# Reading a nanobody interface with acyl carrier protein

The target is an acyl carrier protein from Dickeya, possibly one domain of a larger protein.

Target sequence: MMSINHVETQILHHWRDIMKNAELNAMDSFLTQGGNSLHLIKLAALLSKTLDQHVSPGEIFAAGSVRHLAQHLMEKAQ

The binder is a nanobody of 112 residues.

Starting design: EVQLVESGGGLVQAGGSLRLSCVASGITLENRVNAWYRQPPGNERDWVATIYRTILFYADSVKGRFTVSRDNAKNTLYLQMNSLEPEDTATYYCWDTEERIWGQGTLVTVSS

Folding the sequences together gives this model.
Amino acid sequence: MMSINHVETQILHHWRDIMKNAELNAMDSFLTQGGNSLHLIKLAALLSKTLDQHVSPGEIFAAGSVRHLAQHLMEKAQ
Amino acid sequence: EVQLVESGGGLVQAGGSLRLSCVASGITLENRVNAWYRQPPGNERDWVATIYRTILFYADSVKGRFTVSRDNAKNTLYLQMNSLEPEDTATYYCWDTEERIWGQGTLVTVSS
């Protein structure tokens, strides 16, 4: 079973990679850091593959940051 | 103070329709990320739909049956729910991502 820290680290790694910005932190807002809907759609696809569960871009938008998304995904997973 | 107030829930037969409303005060919903979540009895809160400007997303379980929309003049978020199924029974919550605030919820019960 994955820990919330592991999930957060995975999300942050992918987000930094997509944005080409290693300085992004888990509490940074997806939209205020120059992210756009295409970036978040890419993130959803990568997370769906690497976490082996469906992740919608809508969930990412609603969560707003890497940390909050990790919390959401852990609650969703039983 | 920022508040979101949901309404429009009730008892409806399977196959029926309801429209939920969420009136915001203390913030202007235009250009924000807003969402609907639901919590079935005895279960975790589930994501239902997200709206950001003209971009709309839906959970697979509701796609084609539910429509999220926003009336900026009324500062109100809507969820139109059609072809309701007993599995849609839940307390529905309005969400604002920027403020990270929920409403009090509105109960929807779908009977067979």

The site centers on the target's helical stretch P57 to A63, with L31, S37, S56 and H68 nearby. The binder meets it with all three CDR loops and with framework residues Y37 and W47. Numbering runs sequentially along each chain, not by an antibody scheme. All structures and binding outcomes here come from a model, and none has been measured.

Each mutant is built from, and compared with, the best design so far, called the working design.

## 1. Y52→V

The binder's Y52, in CDR2, rests against the target's L31 and F61. What does Y52→V do?

It is predicted to be helpful, and the mutant becomes the working design. Valine keeps F61 but no longer reaches L31. Tyrosine may fit awkwardly here, though the contacts alone do not explain the gain.

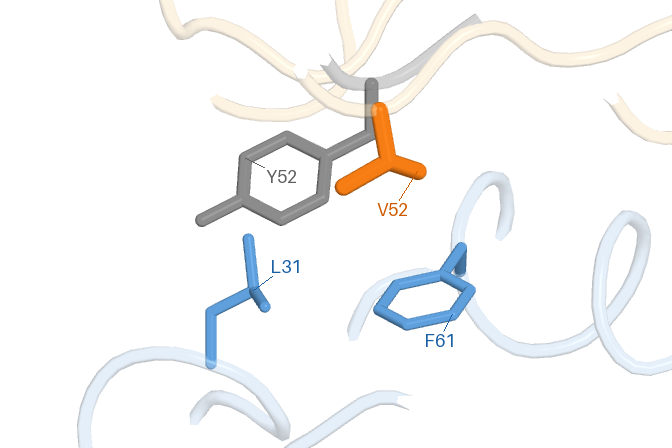
Y52→V beside the target's L31 and F61, with the old side chain gray, the new one orange and target residues blue. The close-ups each come from a single predicted structure, whose polar contacts are dashed; the text goes by what most predictions agree on, which may be fewer bonds.

## 2. E30→R + V52→Y + E99→D

The binder's V52 touches the target's F61, while E30 in CDR1 and E99 in CDR3 have no steady partner. How does E30→R + V52→Y + E99→D fare?

Computed binding goes down sharply, and the model cannot place the binder reliably. The starting design docks with tyrosine, so the charge reversal or the shortened acid probably contributes.

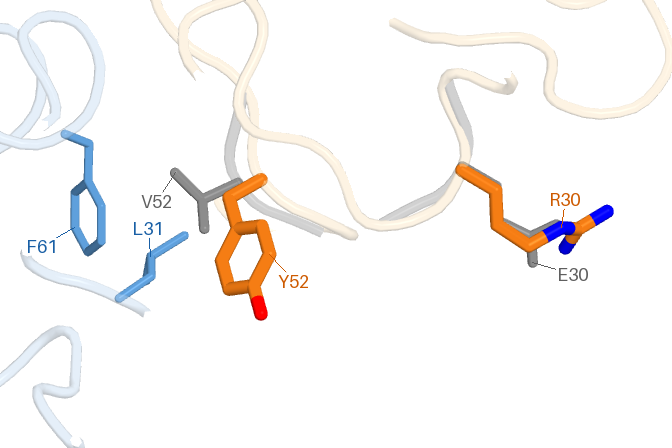
V52→Y and E30→R, overlaid on the earlier pose near the target's L31 and F61.

## 3. A35→L + T50→I + I55→V

The binder's T50, in CDR2, lies against the target's G58 and hydrogen-bonds to its backbone. A35 in CDR1 grazes the target's A62, and I55 in CDR2 grazes S37. What follows from A35→L + T50→I + I55→V?

The predicted effect is strongly negative, with no dependable binding arrangement. Isoleucine lacks threonine's hydroxyl and leucine needs more room than alanine, so either could be responsible.

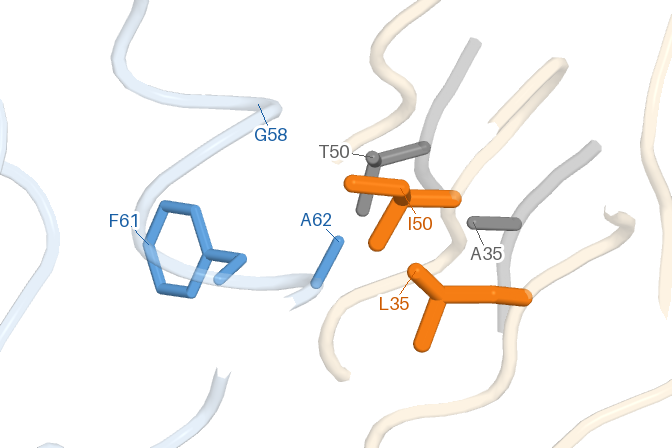
T50→I and A35→L with the target's G58, F61 and A62.

## 4. F57→W + W95→I + R100→Y

The binder's F57, in CDR2, covers the target's P57, G58 and F61. In CDR3, W95 hydrogen-bonds to the target's A62 backbone, and R100 bonds to the A63 backbone and to H68, which it also leans against. Where does F57→W + W95→I + R100→Y lead?

It is computed to be highly unfavorable, and the docking becomes uncertain. A bulkier ring and the replacement of hydrogen-bonding residues are all plausible causes, which this mutant cannot separate.

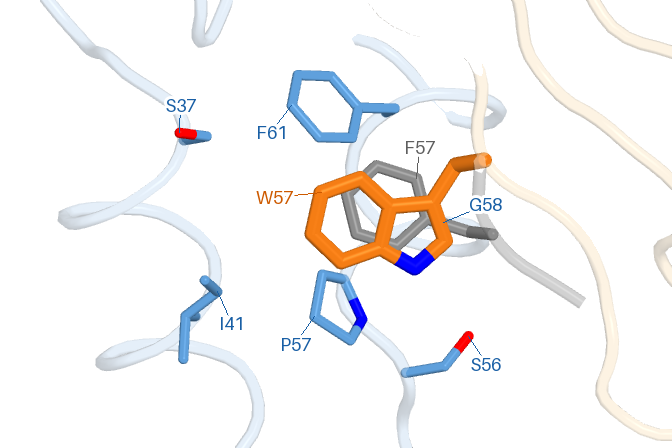
F57→W among the target's S37, I41, S56, P57, G58 and F61.

## 5. I55→F + T97→L + R100→H

The binder's T97, in CDR3, sits against the target's A62 and bonds to its backbone. I55 brushes the target's S37, and R100 holds A63 and H68. What is the effect of I55→F + T97→L + R100→H?

The mutant is expected to reduce affinity greatly, and no trustworthy complex emerges. Leucine has no polar side chain and histidine lacks arginine's reach, which may undo the CDR3 bonds, though the new phenylalanine could also matter.

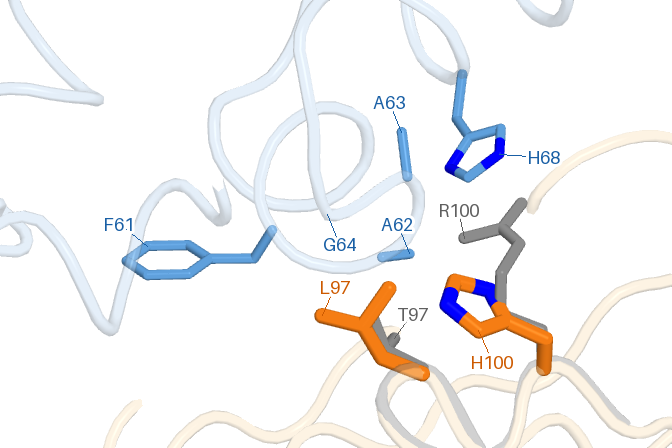
T97→L and R100→H, overlaid on the earlier pose with the target's F61, A62, A63, G64 and H68.

## 6. V52→I

The binder's V52 contacts the target's F61. What happens when V52→I adds a single carbon?

The change is predicted to be very harmful. Isoleucine still touches F61, so the contacts do not account for the drop. Since the larger tyrosine also docks here, shape seems likelier to matter than size alone.

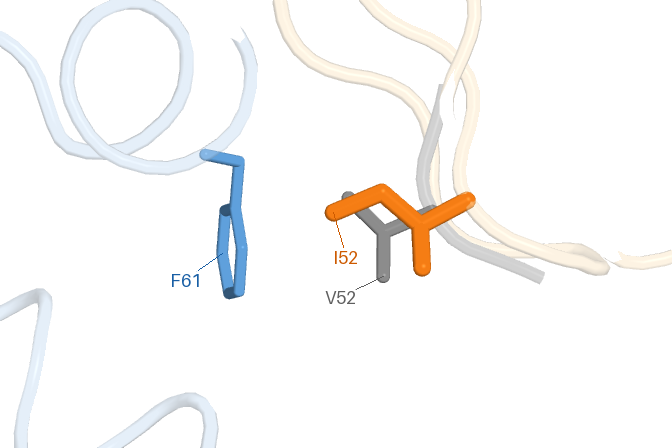
V52→I next to the target's F61.

## 7. W95→I

The binder's W95 hydrogen-bonds to the backbone of the target's A62. What does W95→I do by itself?

Computed binding falls steeply. Isoleucine makes no lasting target contact, and the binder's T97 also loses its bond to A62. Tryptophan probably both donates a bond through its ring NH and helps position CDR3. This change could be enough to explain the fourth mutant's result.

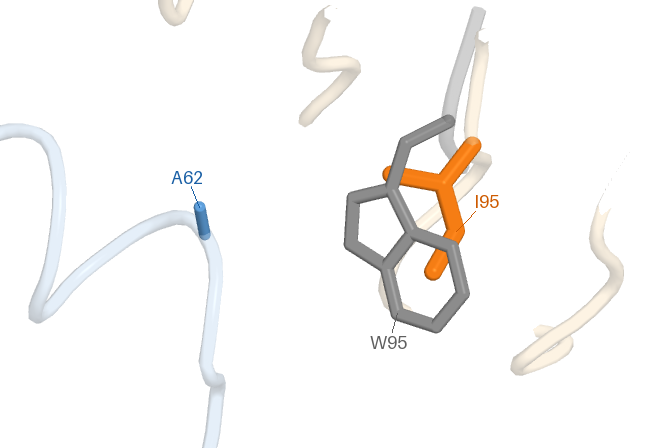
W95→I near the target's A62.

## 8. V52→H + E99→D

The binder's V52 lies on the target's F61, and E99 has no regular partner. How does V52→H + E99→D compare?

It is expected to enhance affinity, and both changes enter the working design. H52 touches F61 and also reaches L31, while D99 stays out of contact. A flat ring smaller than tyrosine's may suit this spot, but the gain belongs to the pair.

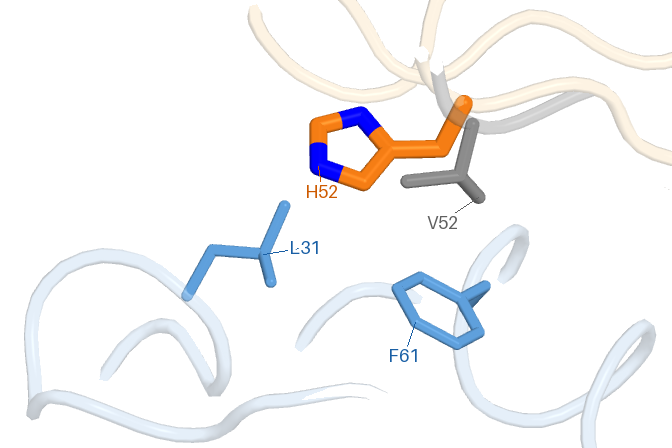
V52→H with the target's L31 and F61.

## 9. E30→S + T54→S + E98→R

The binder's E30 in CDR1, T54 in CDR2 and E98 in CDR3 all lack a steady target contact. What comes of E30→S + T54→S + E98→R?

The mutant is predicted to be harmless but no improvement, so the working design stands. None of the new residues engages the target, which may be why a sizable shift in charge matters so little.

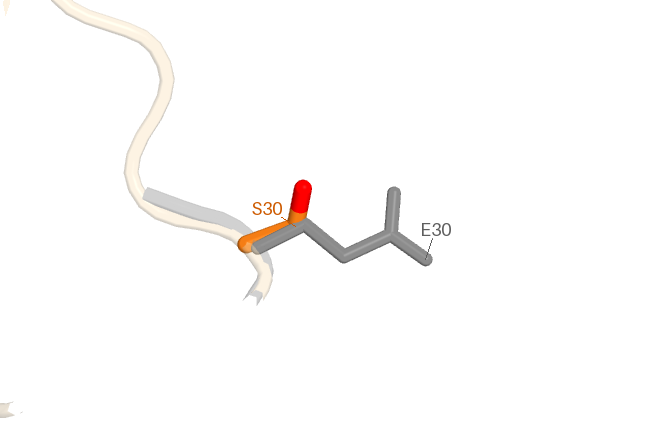
E30→S, with no target residue close enough to be drawn.

## 10. F57→L

The binder's F57 spans the target's P57, G58 and F61. How does F57→L affect binding?

The predicted effect is negative. Leucine reaches the same residues, so the difference presumably lies in the quality of the fit. A flat aromatic face can lie closely over proline and glycine in a way a branched chain cannot.

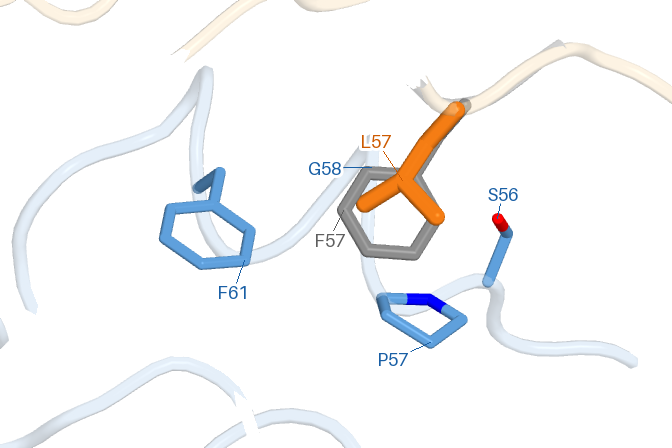
F57→L beside the target's S56, P57, G58 and F61.

## 11. T50→W + W95→V + R100→Q

The binder's T50, W95 and R100 bond to the target backbone at G58, A62 and A63 respectively, and R100 also holds H68. What results from T50→W + W95→V + R100→Q?

This is computed to be very unfavorable, and the model finds no convincing placement. Valine, like isoleucine, lacks the donor at position 95. Tryptophan may also crowd G58, and glutamine is shorter than arginine and uncharged.

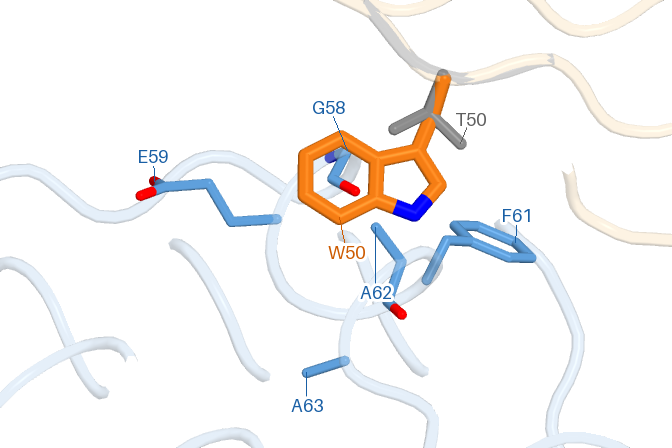
T50→W, overlaid on the earlier pose with the target's G58, E59, F61, A62 and A63.

## 12. T50→Q + F57→L + T97→V

The binder's T50 and T97 bond to the target's G58 and A62 backbone, and F57 covers P57, G58 and F61. What about T50→Q + F57→L + T97→V?

Computed binding drops far, leaving the binder's position in doubt. Leucine alone costs less, so the threonine replacements probably add to the loss. Valine mimics threonine's shape without its hydroxyl, and glutamine may be too long.

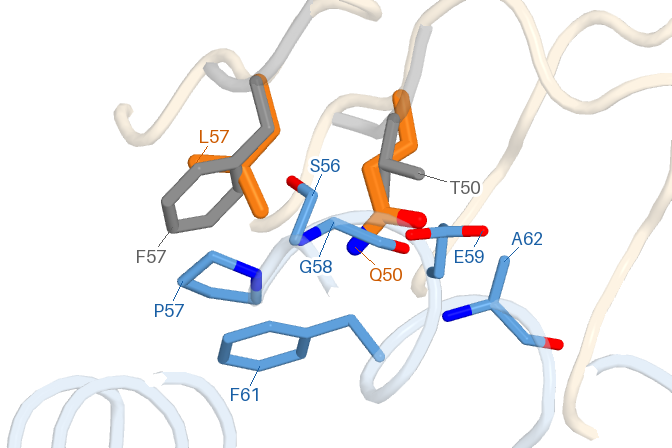
F57→L and T50→Q, overlaid on the earlier pose with the target's S56, P57, G58, E59, F61 and A62.

## 13. A35→T + R100→K

The binder's A35 only skims the target's A62, while R100 bonds to A63 and H68. What does A35→T + R100→K bring?

It is predicted to be very harmful. T35 now presses on A62, and the binder's Y37 loses its contact there. K100 still touches H68 but forms none of arginine's hydrogen bonds. Crowding at A62, the loss of arginine's broad donor group, or both may be to blame.

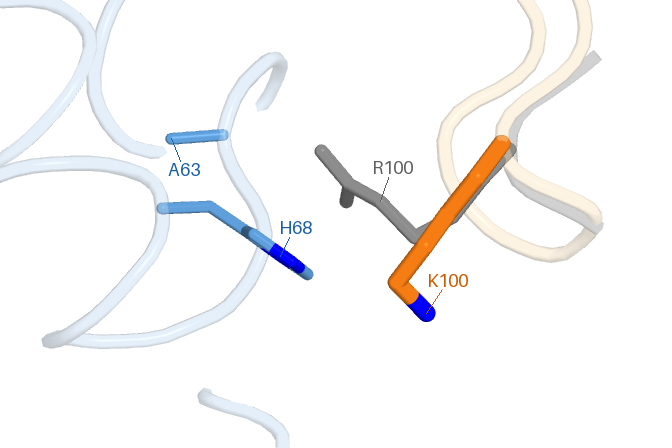
R100→K with the target's A63 and H68.

## 14. E30→S

The binder's E30 has no consistent target partner. What does E30→S do alone?

The predicted effect is neutral, and the change is not kept. Serine makes no steady contact either, suggesting that this acid contributes little.

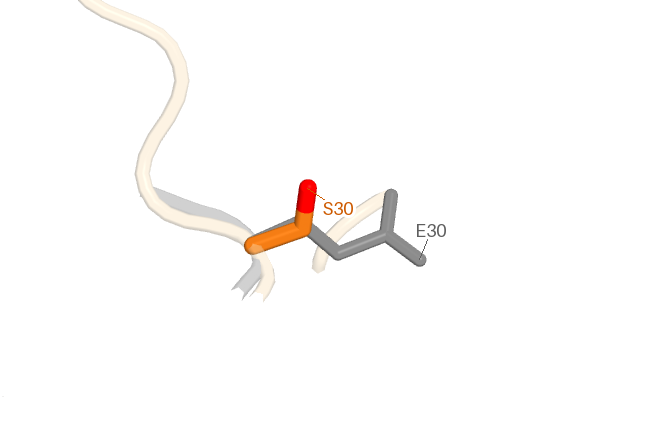
E30→S, with no target residue near enough to appear.

## 15. T50→S + R100→K

The binder's T50 lies on the target's G58 and bonds to its backbone, and R100 holds A63 and H68. T50→S + R100→K keeps a hydroxyl and a positive charge, so how does it fare?

It is expected to reduce affinity sharply, and no reliable docking is found. Both mutants carrying K100 do badly, which casts suspicion on lysine, although threonine's methyl group may matter too.

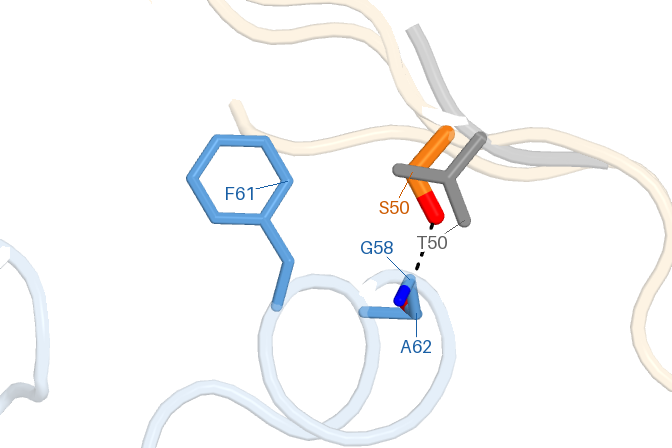
T50→S near the target's G58, F61 and A62.

## 16. T54→S + L56→I + E98→R

The binder's T54 and L56 in CDR2 and E98 in CDR3 make no sustained target contact. What is the result of T54→S + L56→I + E98→R?

Computed binding goes up, and all three changes are kept. None of the new residues engages the target, and the binder's H52 loses L31, so the contacts do not explain the gain. The ninth mutant shares S54 and R98 and is neutral, hinting that I56 adjusts CDR2, but it is never tested alone.

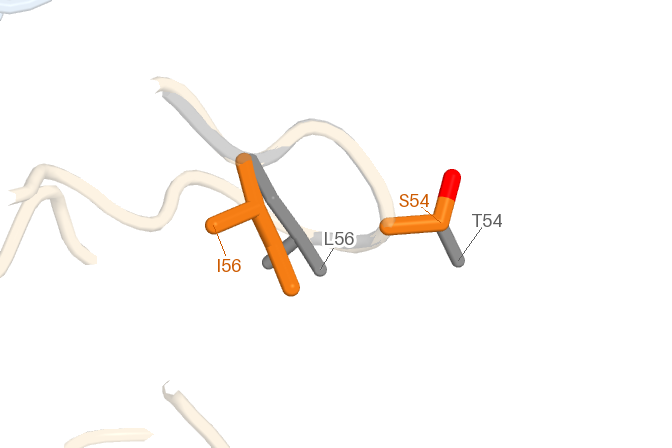
T54→S and L56→I, with no target residue close enough to be drawn.

## What this target wants from a binder

The sixteenth mutant is the best overall, differing from the start by Y52→H + T54→S + L56→I + E98→R + E99→D. Its predicted binding is far better than the starting design's, and its interface is modelled with confidence.

Final design: EVQLVESGGGLVQAGGSLRLSCVASGITLENRVNAWYRQPPGNERDWVATIHRSIIFYADSVKGRFTVSRDNAKNTLYLQMNSLEPEDTATYYCWDTRDRIWGQGTLVTVSS

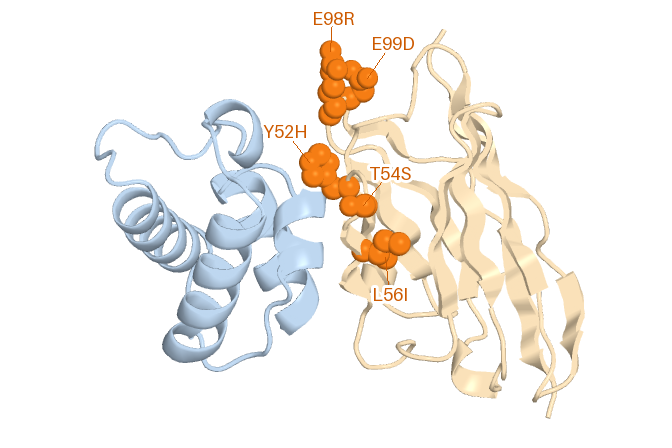
The whole final complex, with the target pale blue, the binder pale orange and the side chains that differ from the start as orange spheres.

The predictions favor keeping the binder's hydrogen bonds to the target backbone: T50 to G58, W95 and T97 to A62, and R100 to A63, along with its bond to H68. That means compact hydroxyl-bearing residues at 50 and 97, tryptophan at 95 and arginine at 100. The case is firmest for W95, since the others are only replaced in combinations.

Around the target's P57, G58 and F61, the predictions favor phenylalanine at binder position 57. They favor histidine at 52, as tested alongside D99, with valine also preferred to tyrosine. The binder's V33, Y37 and W47, never varied, complete the interface against F61, A62 and the patch of S56, G58 and E59.

They argue against isoleucine at 52 or 95 and leucine at 57 and, less certainly, against lysine at 100 or anything larger than alanine at 35. The room for variation appears to lie at binder positions outside the contact surface, such as 54, 56, 98 and 99.